Researcher: The target is a DUF7344 domain-containing protein from Halobacteria.

Target sequence: MCELQSVFRALADTRRRAALSCLQKHQTVFLPDLAEHVAEQERGTDVTTISEEWVRDVYFSLYHKHVPRLEEANLVQYEQSDDVVVKTDRVGEALMEVREAVDSLRQTS

Starting minibinder: MTVKELKKHFPEAIKFYRENGMSEEEIEKLLDAVAIYALKQEKKGKDPIFFSESLFEYLIVEYKLKNQ

The predicted pose of the binder on its target:
Amino acid sequence: MCELQSVFRALADTRRRAALSCLQKHQTVFLPDLAEHVAEQERGTDVTTISEEWVRDVYFSLYHKHVPRLEEANLVQYEQSDDVVVKTDRVGEALMEVREAVDSLRQTS
Amino acid sequence: MTVKELKKHFPEAIKFYRENGMSEEEIEKLLDAVAIYALKQEKKGKDPIFFSESLFEYLIVEYKLKNQ
Repeated sequence: MCELQSVFRALADTRRRAALSCLQKHQTVFLPDLAEHVAEQERGTDVTTISEEWVRDVYFSLYHKHVPRLEEANLVQYEQSDDVVVKTDRVGEALMEVREAVDSLRQTS
Repeated sequence: MTVKELKKHFPEAIKFYRENGMSEEEIEKLLDAVAIYALKQEKKGKDPIFFSESLFEYLIVEYKLKNQ
């Protein structure tokens, strides 16, 4: 079950947010391609100008840390056999719940 | 969960906001709001301390992204 605290944890990292943004556009992405998109987002430039070592470091962090965190929040599903990350239908609702909570914190009355 | 308990458990989060320009009044209003949400989570059977921690971590990232 996806809980609000799990969504807050999943979104408490800029790399995880970049990954989710890519998935909102593409729905299903091979993990190596997701790493390239995230690297481009982080560097503000095309992946052809980014070192292979940086992209590889992004890939491993996604595989070992960030994708599992997104899965815990029920925002993505990882298919290890094809090395594919799939956005779940929960993402829209989860983001709306977070926005509502944060908006409530900003309004003091 | 109370504002007093939040101050006891999360002094580093409060320090972050103070150092980044939030007034004591704004910090108090933020803590009031977090306490309300943590109480709602507690009524649903969730750990209000873990909820508050997750929320503060999220808000710190939000602050950093907004001020890039």

Modeller: Every structure here, and every gain or loss in binding, is computed rather than measured.

Researcher: Is the Q41V/L59Y candidate likely to gain or lose affinity for the target?

Modeller: It is likely to lose a great deal, so the starting design remains the reference. Binder Q41 only grazes target L4, while L59 rests against target L105. The candidate cannot be placed reliably. Tyrosine may be too bulky at 59, though the two mutations are not separated.

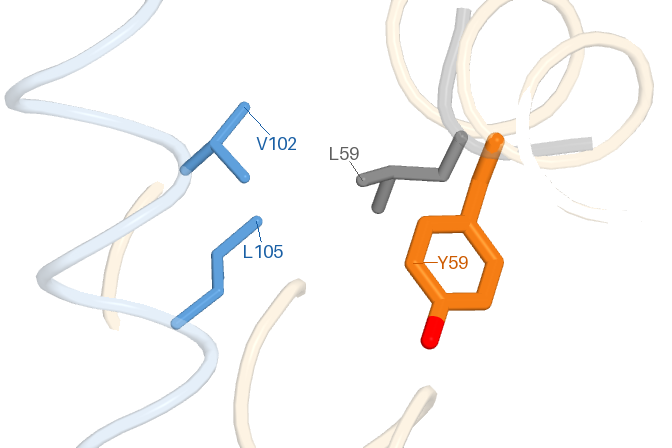
Binder L59Y is shown with the old side chain gray, the new one orange, and target V102 and L105 blue. The close-ups each come from a single predicted structure, whose polar contacts are dashed; only those that persist from model to model count as bonds in the text.

Researcher: Does K29Q/A33Y compromise binding relative to the reference?

Modeller: Yes, the predicted loss is severe. Binder K29 has no stable partner, but A33, on helix 3, sits against target L105. No dependable complex emerges for the candidate. I suspect that a space suited to alanine's methyl group cannot take an aromatic ring.

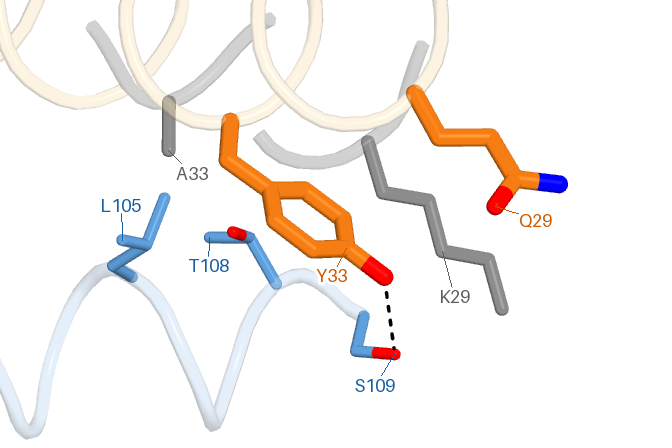
Binder A33Y and K29Q are shown with target L105, T108 and S109.

Researcher: What is the expected effect of A33Y/E62Q?

Modeller: It is expected to diminish binding greatly. Tyrosine again replaces the alanine beside target L105, and glutamine removes the charge that binder E62 uses in a salt bridge with target R17. The new contacts are uncertain. A33Y is common to this loss and the previous one, but neither isolates it.

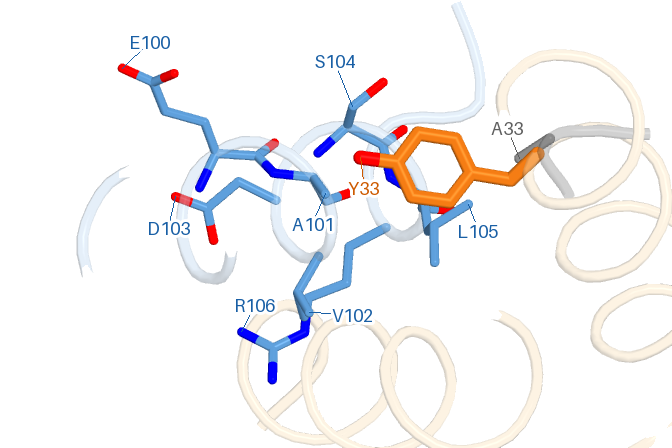
Binder A33Y is overlaid on the reference pose beside target residues E100 to R106.

Researcher: How would you characterise the impact of K29V/Y37F on the bound state?

Modeller: The modelled bound state is destabilised. Binder K29 makes no lasting contact, whereas Y37 lies across target A101, S104 and L105. Phenylalanine keeps the ring but lacks the hydroxyl, and valine suits a helix less well than lysine. Either could matter, and the candidate's placement is too uncertain to tell.

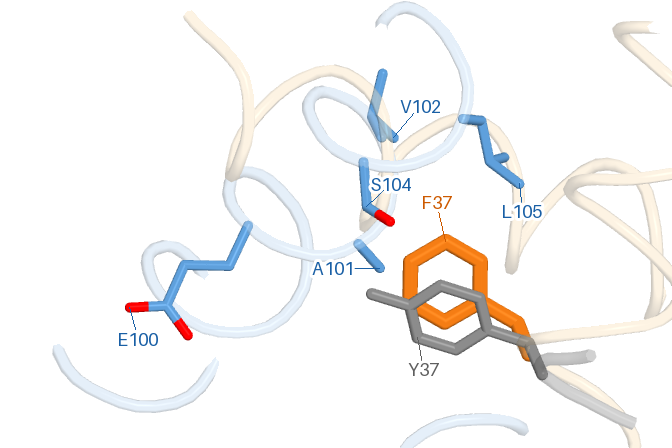
Binder Y37F is overlaid on the reference pose near target A101, S104 and L105.

Researcher: Is V61E likely to gain or lose affinity?

Modeller: It is likely to lose affinity. Binder V61, on helix 4, touches the target loop at A12 and D13. The candidate has no convincing pose, but glutamate would plausibly trade a nonpolar contact for repulsion from the acidic D13.

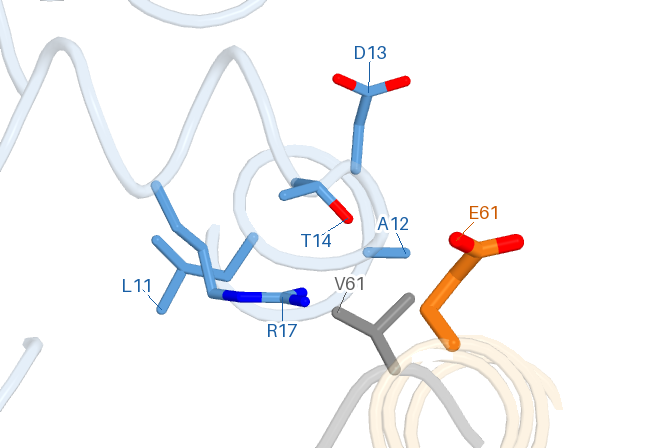
Binder V61E is shown with target A12, D13, T14 and R17.

Researcher: Does S54A/K66E compromise binding?

Modeller: No, it is a predicted improvement and becomes the reference. Binder S54 touches target Q5, and A54 reaches R9 as well. Binder K66 puts a positive charge near target R106, whereas E66 forms a salt bridge with it. Elsewhere, binder E53 and E57 pair with target R9, and K29 meets target S109. Turning repulsion into attraction probably helps, although alanine's preference for helices may contribute too.

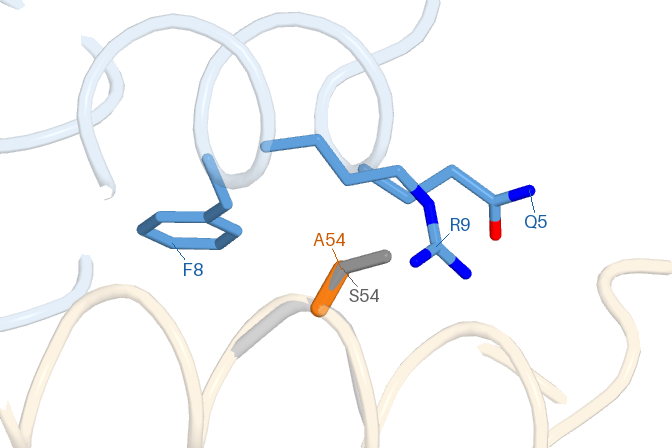
Binder S54A is shown with target Q5, F8 and R9.

Researcher: What effect should I expect from I36K?

Modeller: It is expected to enhance binding, and it is carried forward. Binder I36 only brushes target T108, and K36 has no persistent partner, so the contacts do not explain the gain. Lysine may simply suit an exposed position better than isoleucine.

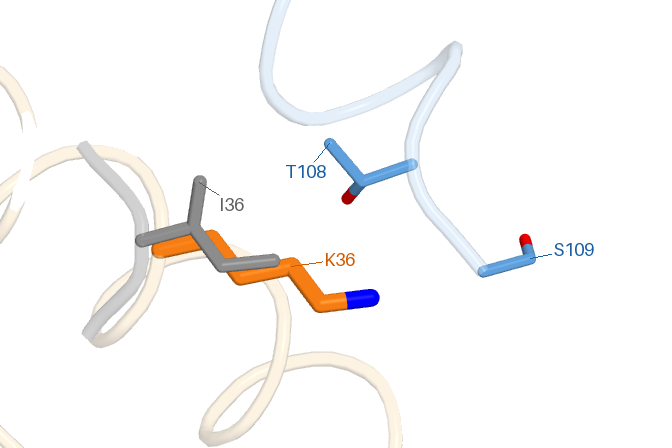
Binder I36K is shown with target T108 and S109.

Researcher: How does K46Y/Y58D affect the bound state?

Modeller: It is strongly destabilised in the prediction. Binder K46, in a loop, forms a salt bridge with target E3, and Y58 nestles among target F8, L11, R17, V98 and V102. The candidate finds no reliable placement. Putting a carboxylate in that largely hydrophobic patch is probably costly, and removing the lysine's charge may add to it.

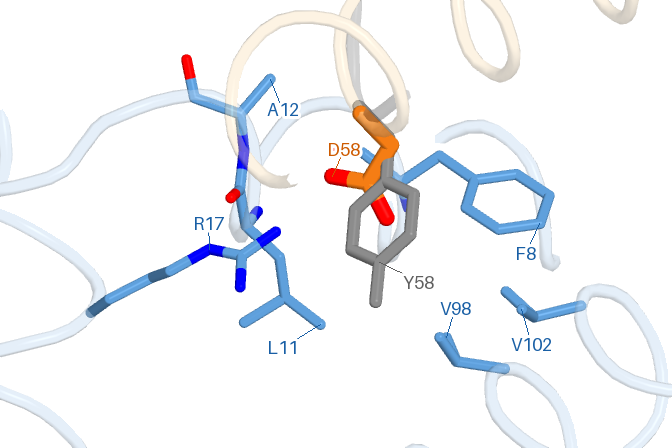
Binder Y58D is overlaid on the reference pose among target F8, L11, V98 and V102.

Researcher: Would F51Y/Y58L gain or lose affinity?

Modeller: It is likely to lose heavily. Binder F51 lies against target L4, Q5 and F8, and Y58 covers the neighbouring hydrophobic patch. One mutation adds a polar hydroxyl and the other shortens the side chain. Without a trustworthy structure for the candidate, I cannot assign the loss to either.

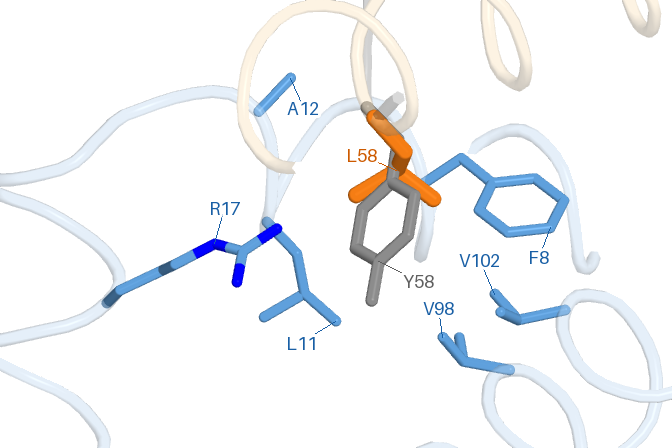
Binder Y58L is overlaid on the reference pose among target F8, L11, V98 and V102.

Researcher: Does A33E/V61R compromise binding?

Modeller: Yes, predicted binding falls sharply. Binder A33 contacts target L105, and V61 contacts target A12. Both small nonpolar side chains become longer and charged, which may prevent a close fit, though where this candidate would sit is unresolved.

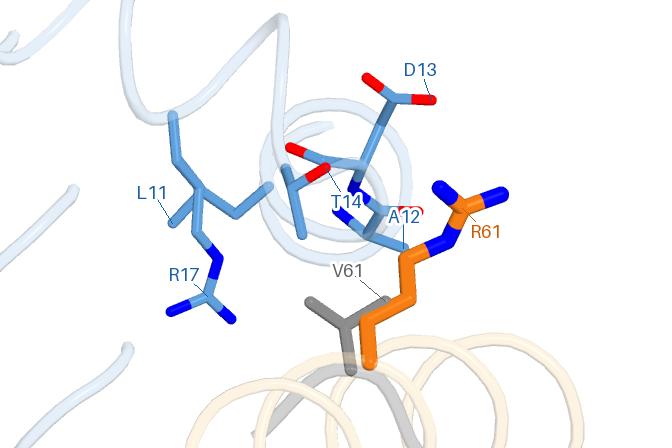
Binder V61R is overlaid on the reference pose near target A12, D13 and R17.

Researcher: What is the expected effect of L55F/V61N?

Modeller: It is expected to diminish binding greatly. In the reference, binder L55 touches target F8 and L105, and V61 touches target A12. The candidate adopts a different pose in which neither new residue keeps a regular contact. A bulkier ring at 55 or a polar amide at 61 could upset the original fit.

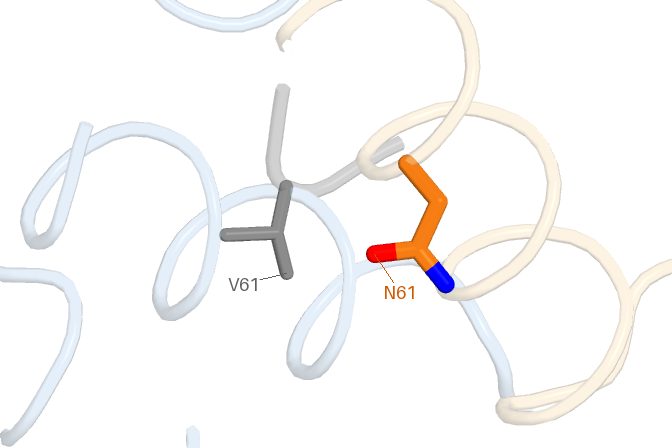
Binder V61N is shown with the reference laid onto the candidate's pose and no target residue near enough to draw.

Researcher: How would you characterise the bound state with E57W/L65Q?

Modeller: It is predicted to be much less stable. Binder E57 now only skims target R9 and A12, while L65 leans on target T14 and R17. The candidate has no well-defined pose. Tryptophan might crowd the edge of the interface, and glutamine might replace leucine's nonpolar packing poorly.

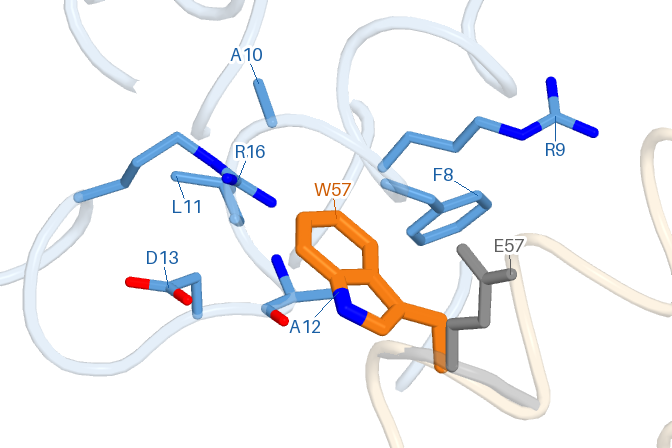
Binder E57W is overlaid on the reference pose near target R9, A12, D13 and R16.

Researcher: Is F50S/Y58I likely to gain or lose affinity?

Modeller: It is likely to gain, and it becomes the reference. Binder F50 makes a backbone hydrogen bond to target R9, while S50 hydrogen-bonds to both Q5 and R9. Binder I58 keeps target F8, L11 and V98, adds A12, and gives up R17 and V102. Binder A54 gains target F8, and E62 gains target V98 and a salt bridge to R99, though L65 leaves target T14. The helix seems to settle differently, and either mutation could be responsible.

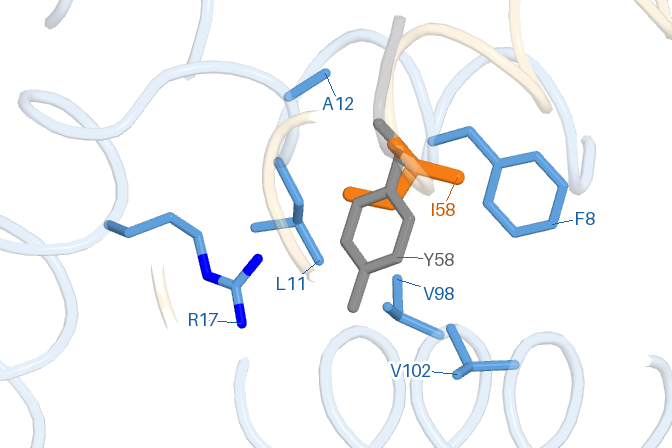
Binder Y58I is shown with target F8, L11, A12, R17, V98 and V102.

Researcher: Does K29V/V61R compromise binding relative to that reference?

Modeller: Yes, by a wide predicted margin. The binder shifts to another pose. Its V29 meets target V102 and R106, where K29 has no steady partner, and R61 loses the valine's contacts with target A12 and D13. Arginine might seem a good match for D13, but no lasting pairing appears.

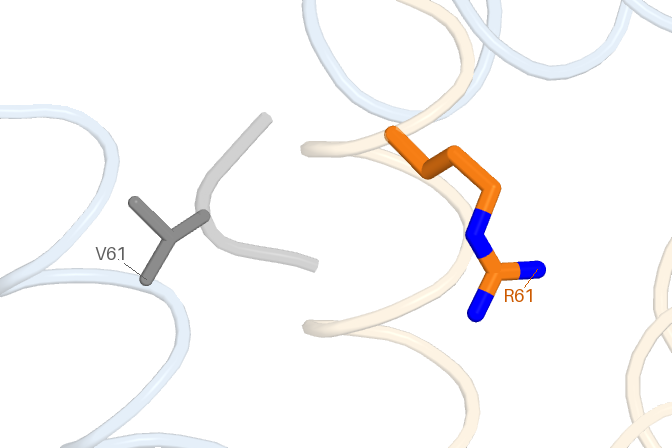
Binder V61R is shown with the reference laid onto the candidate's pose and no target residue within drawing range.

Researcher: What should I expect from S50A/E66I?

Modeller: Binding is expected to be much weaker. Alanine lacks the hydroxyl of binder S50, which hydrogen-bonds to target Q5 and R9, and isoleucine cannot reproduce E66's salt bridge to target R106. No credible pose is found. Lost polar interactions are a reasonable explanation, with each mutation's share unknown.

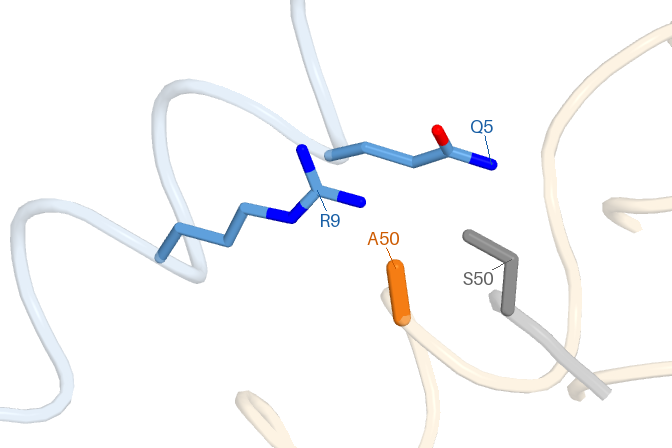
Binder S50A is shown with target Q5 and R9.

Researcher: What impact does Y37E/I58Y have on the bound state?

Modeller: The modelled bound state is stabilised, and this becomes the reference. Binder E37 keeps the tyrosine's contact with target L105 and adds a hydrogen bond to S104. The restored Y58 trades target A12 for V102. Binder A33 and K36 now touch target T108, and K40 hydrogen-bonds to target S104, although S50 loses its hydrogen bonds and A54 leaves target F8. Closer engagement of helix 3 may outweigh those losses, but neither mutation can be credited alone.

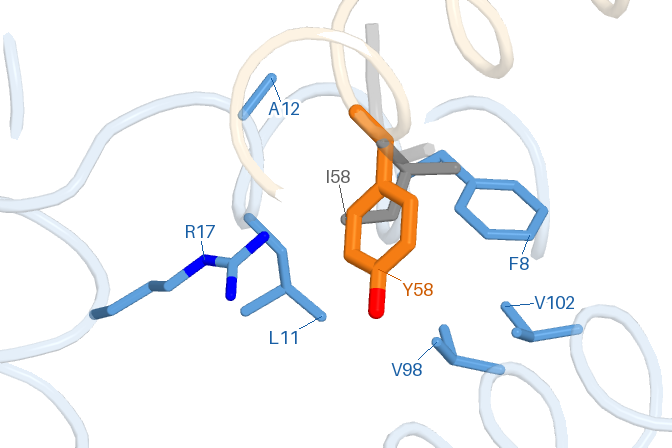
Binder I58Y is shown with target F8, L11, A12, R17, V98 and V102.

Researcher: Is E57Q/E66Q likely to gain or lose affinity?

Modeller: It is likely to lose affinity. Binder E57 lightly touches target R9 and A12, and Q57 brushes only A12. Binder E66's salt bridge to target R106 fades to a glancing contact with Q66, while L65 gains target R17. The missing bridge is the likelier cause, though both charges go together.

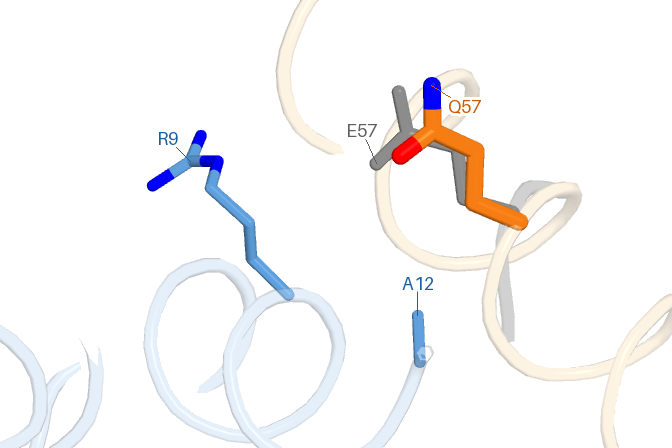
Binder E57Q is shown with target R9 and A12.

Researcher: Does A54G compromise binding?

Modeller: Yes, the computed loss is large. Binder A54 fits against target Q5 and R9, whereas G54 hardly reaches Q5, F8 or R9. Binder A33 also loses target T108, and F51 loses its backbone hydrogen bond to target Q5. Removing the methyl group probably leaves a gap and makes the helix more flexible.

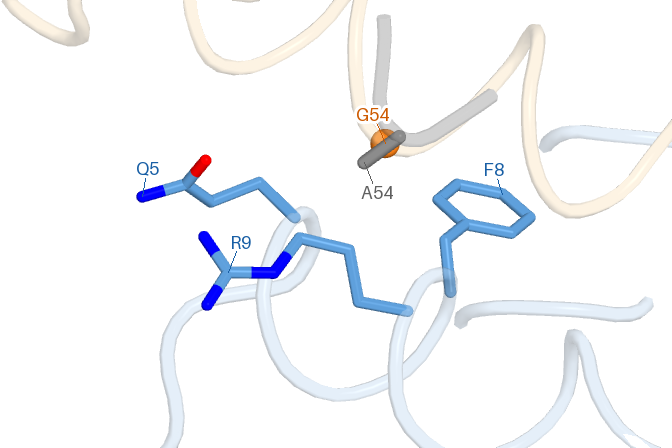
Binder A54G is shown with target Q5, F8 and R9.

Researcher: Which design ranks best overall?

Modeller: The reference reached with Y37E/I58Y, which differs from the start by I36K/Y37E/F50S/S54A/K66E. It is predicted to bind far better than the start, with a confidently modelled interface.

Final sequence: MTVKELKKHFPEAIKFYRENGMSEEEIEKLLDAVAKEALKQEKKGKDPISFSEALFEYLIVEYKLENQ

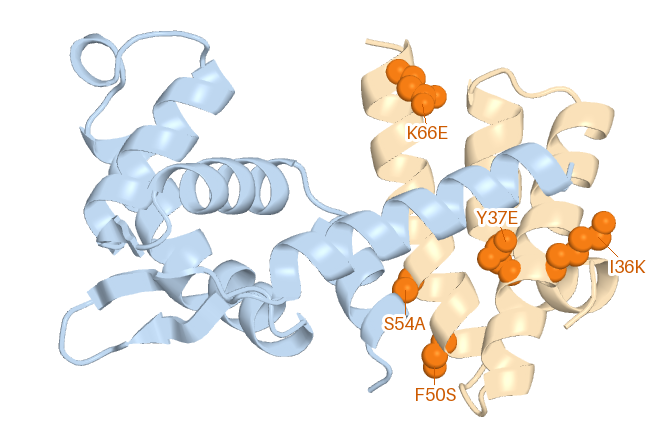
The whole final complex is shown with the target pale blue, the binder pale orange, and side chains that differ from the start as orange spheres.

Researcher: What does this target want from a binder?

Modeller: The predictions favour a hydrophobic face on helix 4, with binder F51, L55 and Y58 covering target L4, F8, L11, V98, V102 and L105. Tyrosine and isoleucine at 58 both appear in improved candidates, while leucine and aspartate appear in much poorer ones, always beside another mutation. Compact nonpolar residues suit the close approaches: binder A33 against target L105 and T108, A54 against target Q5 and R9, and V61 against target A12. Binder L65 extends the packing to target T14.

Around that face, they favour acidic binder residues at 62 and 66, opposite target R17 and R106, and polar ones on helix 3, where E37 and K40 hydrogen-bond to target S104 and K36 lies by target T108.

Single mutations argue against glycine at binder position 54 and glutamate at 61. Paired mutations suggest, less firmly, avoiding bulky or charged residues at 33, other polar residues at 61, aromatic rings at 55 and 59, and loss of the negative charge at 66.